# Designing a minibinder against the lipoprotein GldH

The binder in this study covered a surface of GldH, a gliding motility lipoprotein from Bacteroidota, made of several β-strands and their adjoining loops. Phenylalanines, valines and a proline formed a nonpolar patch there, bordered by charged side chains.

Target sequence: MTKVSNAETKRKNTENRTGKMKTTTRTKARNKPKGFVFALFILLALCSCDQSKIFEQNVSFPDNIWLTKNKLAFEVVIEDTSSVHNVIFNIRNTDLYKYNNLWLFINTTFPDGTVFNDTIDYALANETGAWLGDGLGGFYGLKVPYRLKVKFPASGTYRFVIQQAMRENKLIGISDFGLRIEKTSI

Starting design, a 66-residue minibinder: MKRYEYYKKLYKKYKDELSEEDKKEFKKIMIKYGFLIPVEDDGSSPYAIEFNREMKEWFKKRGIKP

Predicted structure:
């Protein structure tokens, strides 16, 4: 009569340490080093395919406040007068922006000194107040067209000066504004 | 952009009768509207309409039928 009944041992190794971190630390990396490295090269090549960009510059506003007097100047040197381009604004707003739209004054000085002034209203939110921009953490980036499918008829320096044209000297909730110029195939 | 190419052709036809100041003015107008008007514009956009009006007046003022 023996004795099965009392081998105990309880080995309860419970990992009840304090608050286990939910960090997924184990990537079971079954070896695909060659396939993974090749896929990474393909991904890197795809990420560097922004070859249509000829200019992009973004300005960040301190405290996400765009002052009326803070006019943004972008100087673009153009050598290519034959290709078709898009001229695009990058606008990033925060959840504190209280309007659905943004008025801009746009001054363009051509290489020959000719000046053109534009006034344009851009939607930043849809009719329900949802932001049109993409992003997380209360920041919403939006690309809006200024000129689509245009040529630069003269080579030289084009100067774009952008001013917020809202009826507020301190425009709260615009974090960034930028100019992008890219070639288009059509 | 039919009107853009039309006025380029008209300018070339009468260029030797234009002053150097007129030639500079023509080039300024063409550079500005060459940027403002999309390459595939059909003539109905606001800048295409403005361009056509300005060019008609510019040529008429210089004795050239637009």
């Amino acid at each position: 009569m023996t004795k099965v009944s009392n081998a105990e041992t309880k080995r309860k190794n419970t990992e009840n340490r304090t608050g286990k971190m939910k960090t997924t630390t184990r990537t079971k990396a079954r070896n695909k080093p060659k396939g993974f490295v090749f896929a990474l090269f393909i991904l890197l090549a795809l990420c560097s395919c922004d070859q249509s960009k000829i200019f992009e510059q973004n300005v960040s506003f301190p405290d996400n406040i765009w002052l009326t007097k803070n006019k943004l100047a972008f100087e673009v040197v153009i050598e290519d007068t034959s290709s078709v381009h898009n001229v695009i604004f990058n606008i990033r707003n925060t959840d504190l922006y209280k309007y659905n739209n943004l008025w801009l004054f746009i001054n363009t000085t051509f290489p020959d000194g000719t000046v053109f002034n534009d006034t344009i209203d851009y939607a930043l939110a849809n009719e329900t107040g949802a932001w049109l921009g993409d992003g997380l953490g209360g920041f919403y980036g939006l690309k809006v067209p200024y000129r689509l499918k245009v040529k630069f008829p003269a080579s030289g320096t084009y100067r774009f000066v952008i001013q917020q044209a809202m009826r507020e000297n301190k425009l709260i909730g615009i974090s960034d504004f930028g100019l992008r110029i890219e070639k288009t195939s059509i | 952009m039919k009107r853009y190419e039309y006025y380029k052709k008209l300018y070339k036809k009468y260029k030797d009768e234009l002053s150097e100041e007129d030639k500079k003015e023509f080039k300024k107008i063409m550079i500005k509207y060459g940027f403002l008007i999309p390459v595939e514009d059909d003539g109905s956009s606001p800048y295409a309409i403005e361009f056509n009006r300005e060019m008609k007046e510019w040529f008429k003022k210089r004795g050239i039928k637009p």

The binder met this surface with its second helix, the following loop and a tyrosine from its third helix. All structures and binding effects were predicted by computation, and none was measured. Each variant carried one binder substitution and was compared with the running best, initially the starting design.

## 1. Ile31Ala

Ile31, in the binder's second helix, rested against the target's Phe110, Asp112 and Ala154. Relative to the running best, Ile31Ala was predicted to strongly disfavor complex formation. No reliable bound arrangement emerged. Alanine keeps only a methyl group, so it probably left nonpolar target surface uncovered.

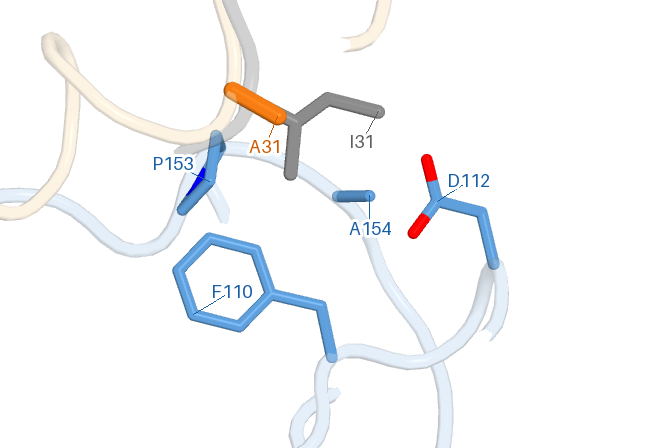
Ile31Ala beside the target's Phe110, Asp112, Pro153 and Ala154, with the old side chain gray, the new one orange and target residues blue. Here and below, any dashes link polar atoms that lie close in one sampled model; the text counts only contacts that most of the models share.

## 2. Glu17Arg

Glu17, in the binder's first helix, had no consistent contact with the target. Under Glu17Arg, the computed affinity hardly moved, and the starting design was kept. Arginine made no lasting contact either, so the charge reversal was presumably too remote to matter.

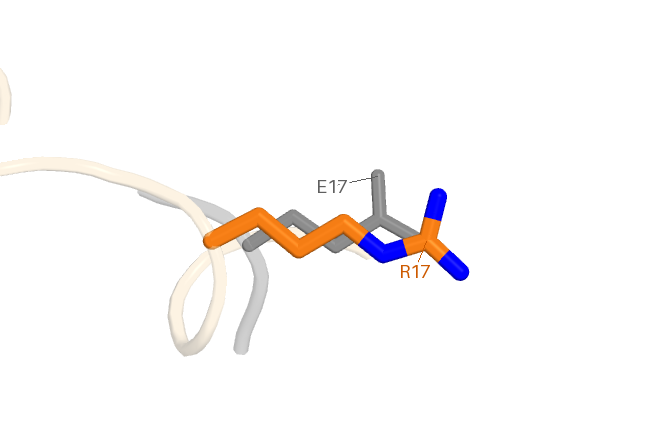
Glu17Arg, with no target residue near enough to be drawn.

## 3. Lys32Ser

Lys32, in the binder's second helix, lay across the target's Phe110, Thr114 and Phe116. The Lys32Ser variant's predicted binding underperformed the running best. Serine still reached both phenylalanines but not Thr114. The binder's Tyr33 and Leu36 gained aromatic contacts, while its Ile31 left Phe110 and its Tyr47 lost a hydrogen bond to the target's Arg147. Lysine's long hydrocarbon stem may have supplied packing that a small polar residue could not.

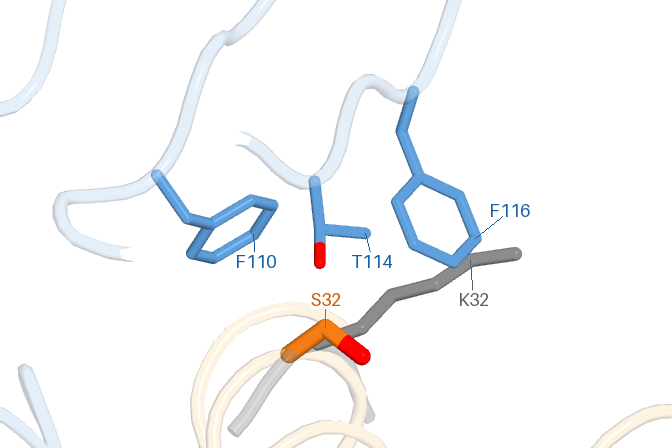
Lys32Ser with the target's Phe110, Thr114 and Phe116.

## 4. Leu36Ala

Leu36, also in the binder's second helix, leaned on the target's Phe116. Against the target, the modelled Leu36Ala variant performed worse than the running best. Alanine still touched Phe116, but the binder's Ile31 lost the target's Ala154, Lys32 lost Phe110, and Tyr47 lost its hydrogen bond to Arg147. Leucine's bulk likely helped seat the helix.

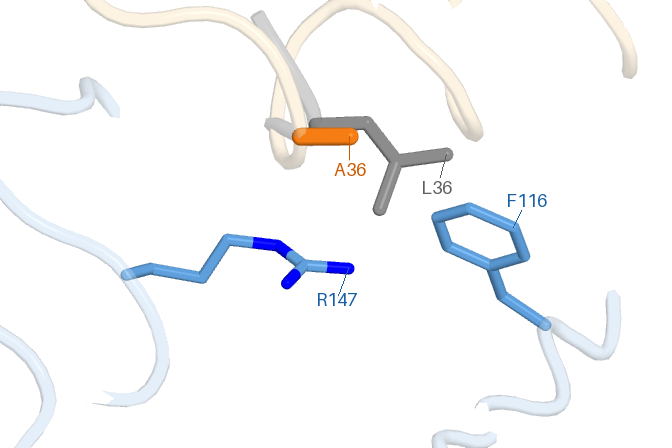
Leu36Ala with the target's Phe116 and Arg147.

## 5. Phe35Met

Phe35, in the binder's second helix, sat in a pocket lined by the target's Val87, Phe110, Arg147, Val150, Phe152, Pro153 and Phe160. Phe35Met was predicted to make complex formation far less favorable than for the running best. The variant could not be placed with confidence. Methionine is nonpolar, but its slim, flexible chain is probably a poor replacement for a flat ring among aromatic neighbors.

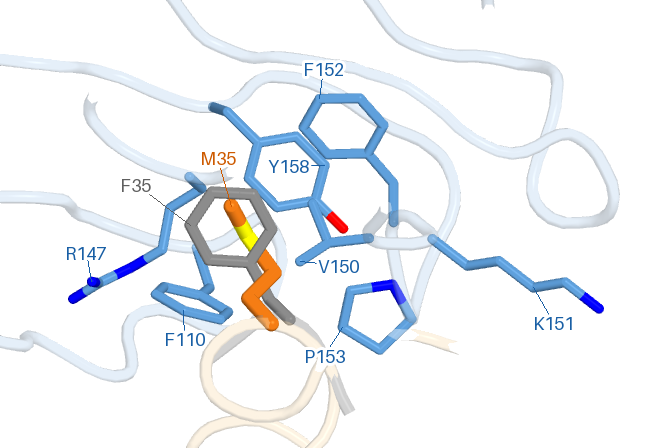
Phe35Met with target residues including Phe110, Val150, Phe152 and Pro153.

## 6. Phe35Trp

Phe35Trp put a larger aromatic group in place of the binder ring that occupied this pocket. The computed affinity moved sharply downward from that of the running best. Again there was no dependable bound structure. Aromatic character alone seemed insufficient, perhaps because tryptophan's fused rings needed more room than the pocket offered.

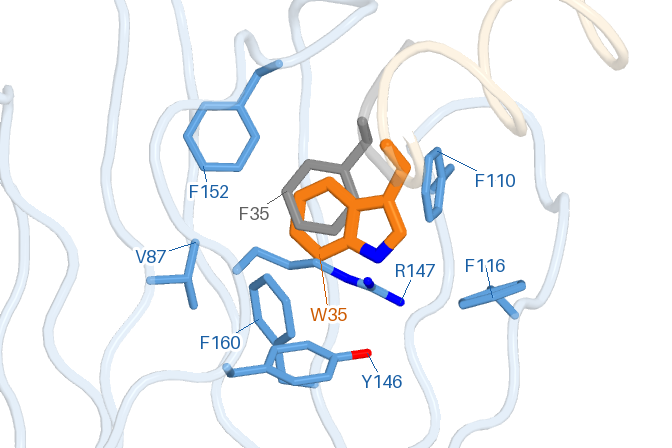
Phe35Trp with target residues including Val87, Phe110, Phe152 and Phe160.

## 7. Phe35Leu

Phe35Leu exchanged the same pocket-filling ring for a branched aliphatic side chain. The variant's predicted binding fell far short of the running best. Leucine kept the target's Phe110, Val150, Phe152 and Pro153 and added Tyr158, but missed Val87, Arg147 and Phe160. It apparently could not fill the pocket as the longer phenylalanine did.

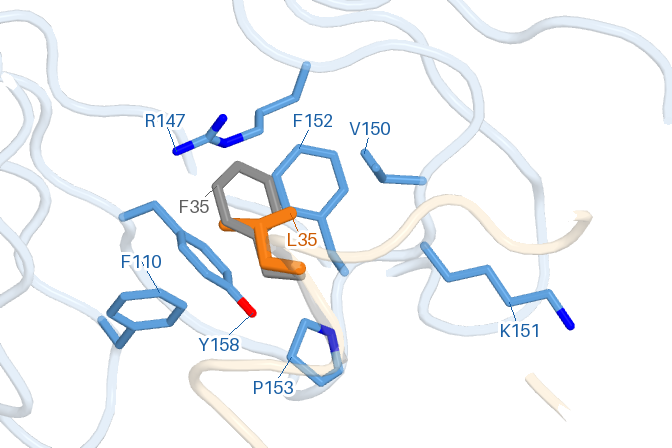
Phe35Leu with target residues including Phe110, Val150, Phe152 and Tyr158.

## 8. Phe35Arg

Phe35Arg introduced a long, charged side chain where the binder's ring had met the pocket lining. In the prediction, this variant performed much worse than the running best, and its position on the target was uncertain. Burying a charge costs favorable interactions with water, and the target's Arg147 could have added repulsion.

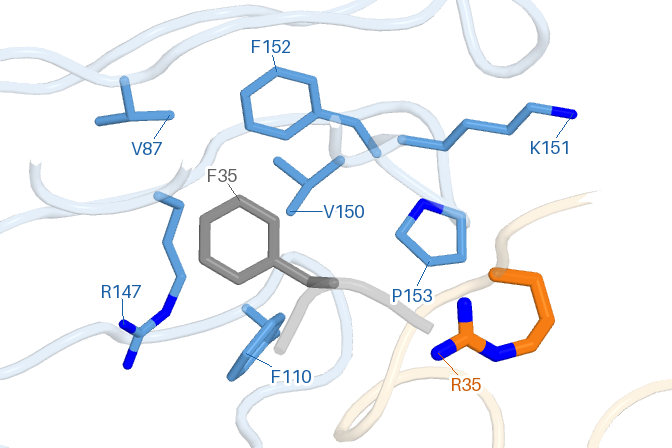
Phe35Arg, overlaid on the earlier design's pose, with target residues including Phe110, Arg147 and Phe152.

## 9. Leu36Arg

Leu36Arg placed a positive charge at the binder position that packed against the target's Phe116. Relative to the running best, it was computed to strongly disfavor complex formation. No trustworthy placement resulted. The target's Asp118 was a conceivable partner, but losing leucine's compact nonpolar shape and approaching Arg147 may have cost more.

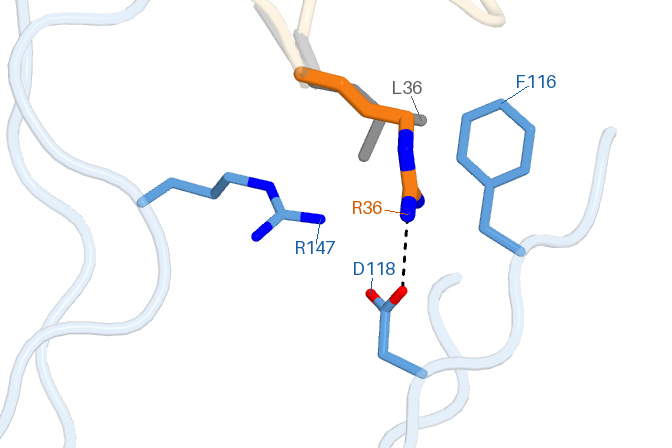
Leu36Arg with the target's Phe116, Asp118 and Arg147.

## 10. Pro38Ser

Pro38, in the loop after the binder's second helix, only grazed the target's Leu148, Lys149 and Val150. Under Pro38Ser, the predicted affinity moved upward, and this variant became the running best.

Ser38 formed a hydrogen bond to the backbone of Lys149, and the binder's Glu40 gained packing and a salt bridge with that lysine. The binder's Tyr47 lost its hydrogen bond to the target's Arg147, so that bond was apparently dispensable. Proline restricts the backbone and cannot donate a hydrogen bond, and replacing it may have let the loop settle against the target strand.

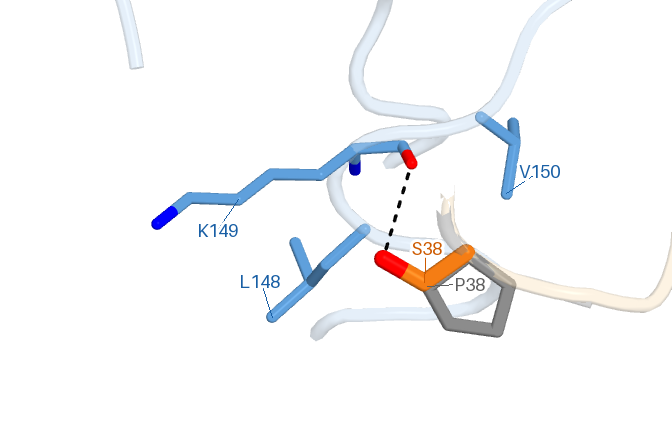
Pro38Ser with the target's Leu148, Lys149 and Val150.

## 11. Lys32Asn

With Ser38 in place, the binder's Lys32 packed only against the target's Phe116. The Lys32Asn variant's modelled binding underperformed the running best by a wide margin. Yet asparagine touched Phe110, Thr114 and Phe116, while the binder's Ile31 shifted from the target's Asp112 to Pro153. The contacts alone did not explain the drop. As with serine, a short polar group may have been costly to bury against aromatic rings.

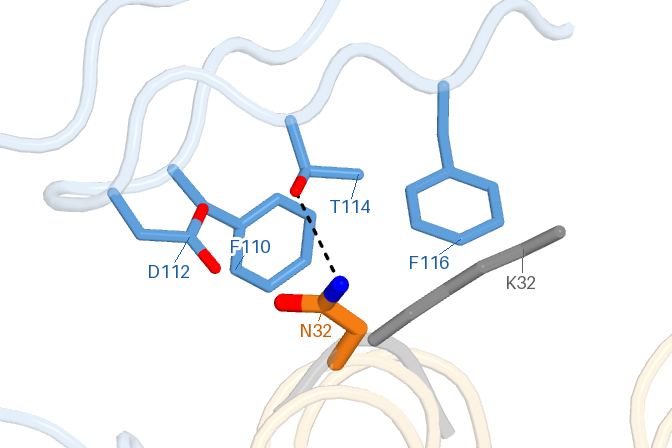
Lys32Asn with the target's Phe110, Asp112, Thr114 and Phe116.

## 12. Lys28Arg

Lys28, in the binder's second helix, brushed the target's Asp112 and Thr114. The Lys28Arg variant was predicted to perform on par with the running best and was not carried forward. Arginine packed against Thr114 but formed no salt bridge with Asp112. This peripheral position seemed to accept either long, positive side chain.

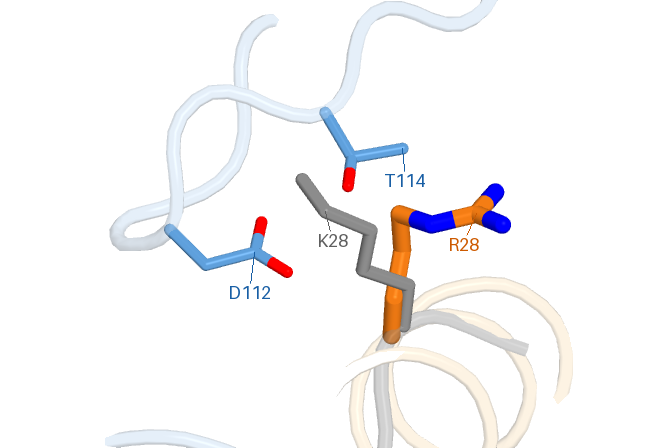
Lys28Arg with the target's Asp112 and Thr114.

## 13. Lys32Ile

Lys32Ile put a branched hydrocarbon in place of the binder lysine resting on the target's Phe116. Relative to the running best, it was predicted to favor complex formation, and the Lys32Ile/Pro38Ser design became the new running best.

Isoleucine packed against Phe110, Thr114 and Phe116. The binder's Lys28 and Ile31 also gained contact with Thr114, and Ile31 reached the target's Pro153. Asparagine at position 32 had touched the same target residues as isoleucine, so the difference probably lay in chemistry: isoleucine could cover the rings without burying a polar group.

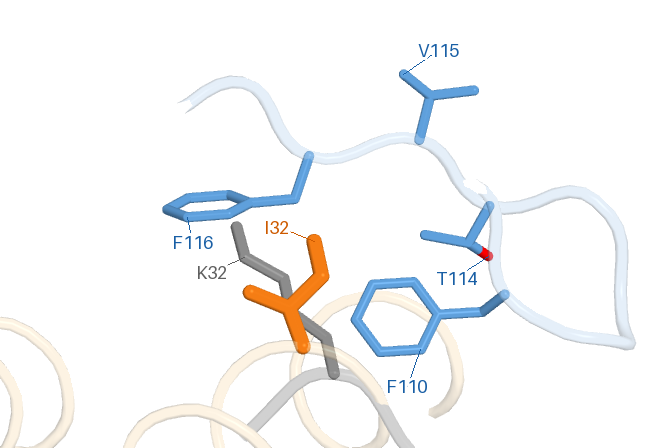
Lys32Ile with the target's Phe110, Thr114, Val115 and Phe116.

## 14. Ile31Leu

The binder's Ile31 now contacted the target's Phe110, Thr114 and Pro153. Under Ile31Leu, the computed affinity stayed about level, and isoleucine was retained. Leucine held Phe110 and Pro153 but not Thr114, and the binder's Val39 lost touch with the target's Val150. Taken with the alanine variant, this suggested that nonpolar volume mattered more here than exact branching.

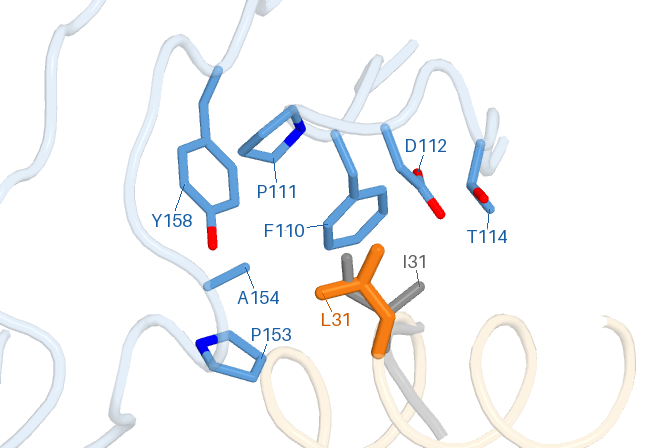
Ile31Leu with target residues including Phe110, Thr114 and Pro153.

## 15. Glu40Asn

Glu40, in the binder's loop, lay against the target's Lys149 and formed a salt bridge with it. The Glu40Asn variant's predicted binding paralleled the running best, which kept glutamate. Asparagine scarcely reached Lys149, and the binder's Ser38 traded its hydrogen bond to that residue for simple packing.

Neither polar link therefore seemed essential, perhaps because water competes well for exposed partners. The predicted benefit of Pro38Ser may have owed more to freeing the loop from proline.

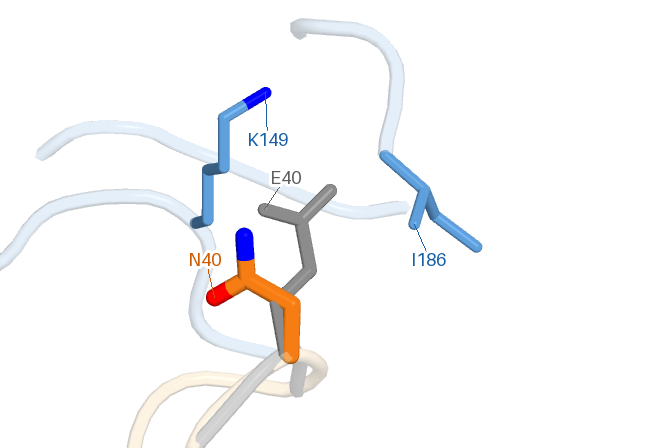
Glu40Asn with the target's Lys149 and Ile186.

## 16. Gly34Pro

Gly34, in the binder's second helix, made glancing contact with the target's Lys151 and Pro153. Against the target, the modelled Gly34Pro variant performed far worse than the running best. Proline only skimmed Val150 and Lys151, so the contacts revealed little. It lacks the backbone NH used in helical hydrogen bonding and may have strained the helix right beside the binder's Phe35.

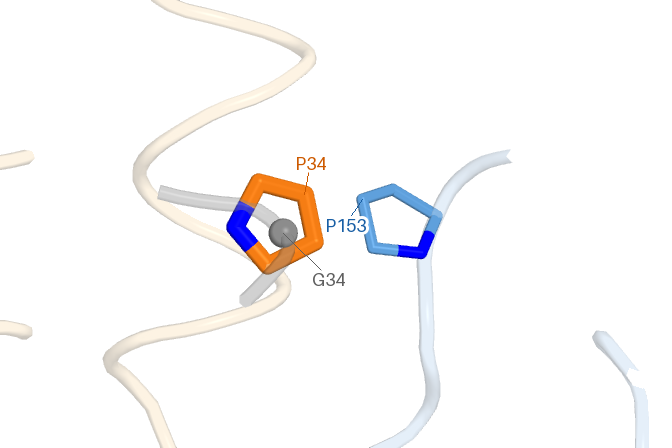
Gly34Pro with the target's Pro153.

## 17. Leu36Glu

In the running best, the binder's Leu36 packed on the target's Phe116, and its backbone formed a hydrogen bond to Arg147. Leu36Glu was predicted to strongly disfavor complex formation. Glutamate kept the Phe116 contact and made a salt bridge with Arg147, but it approached the target's like-charged Asp118, to which the binder's Tyr47 lost its hydrogen bond. With both charges faring poorly, this position appeared to need a neutral, nonpolar side chain.

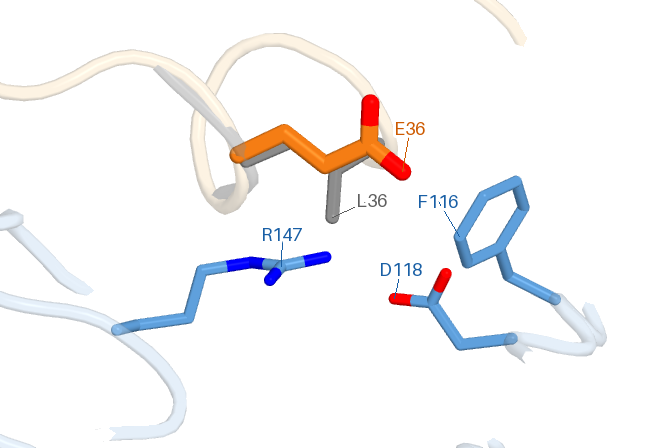
Leu36Glu with the target's Phe116, Asp118 and Arg147.

## What the target wanted from a binder

The best design overall was Lys32Ile/Pro38Ser, which had a confidently modelled interface and was predicted to bind far better than the starting design.

Final sequence: MKRYEYYKKLYKKYKDELSEEDKKEFKKIMIIYGFLISVEDDGSSPYAIEFNREMKEWFKKRGIKP

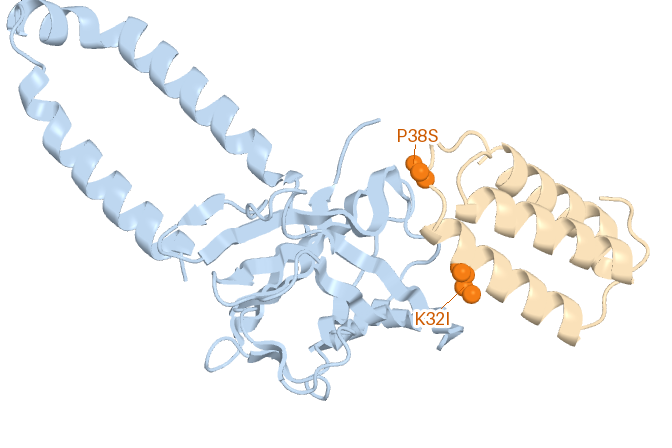
The final complex, with the target pale blue, the binder pale orange and the substituted side chains, Ile32 and Ser38, as orange spheres.

The predictions favored a nonpolar helix face anchored by the binder's Phe35, in the pocket around the target's Phe110, Phe152 and Phe160. No replacement tried there came close. Around this anchor, they favored isoleucine or leucine at binder position 31, isoleucine at 32, and leucine at 36, together covering the target's Phe110, Thr114, Phe116 and Pro153.

In the binder's loop, serine was preferred to proline at 38. The binder's Val39 paired backbone to backbone with the target's Lys149, and its Tyr47 formed a hydrogen bond to Asp118, although neither was tested by substitution. Binder positions 17, 28 and 40 tolerated the changes tried.

The predictions argued against alanine at binder positions 31 and 36, short polar residues at 32, proline at 34, and charge at 35 or 36. On this surface, they favored well-fitted nonpolar packing over additional charge pairs.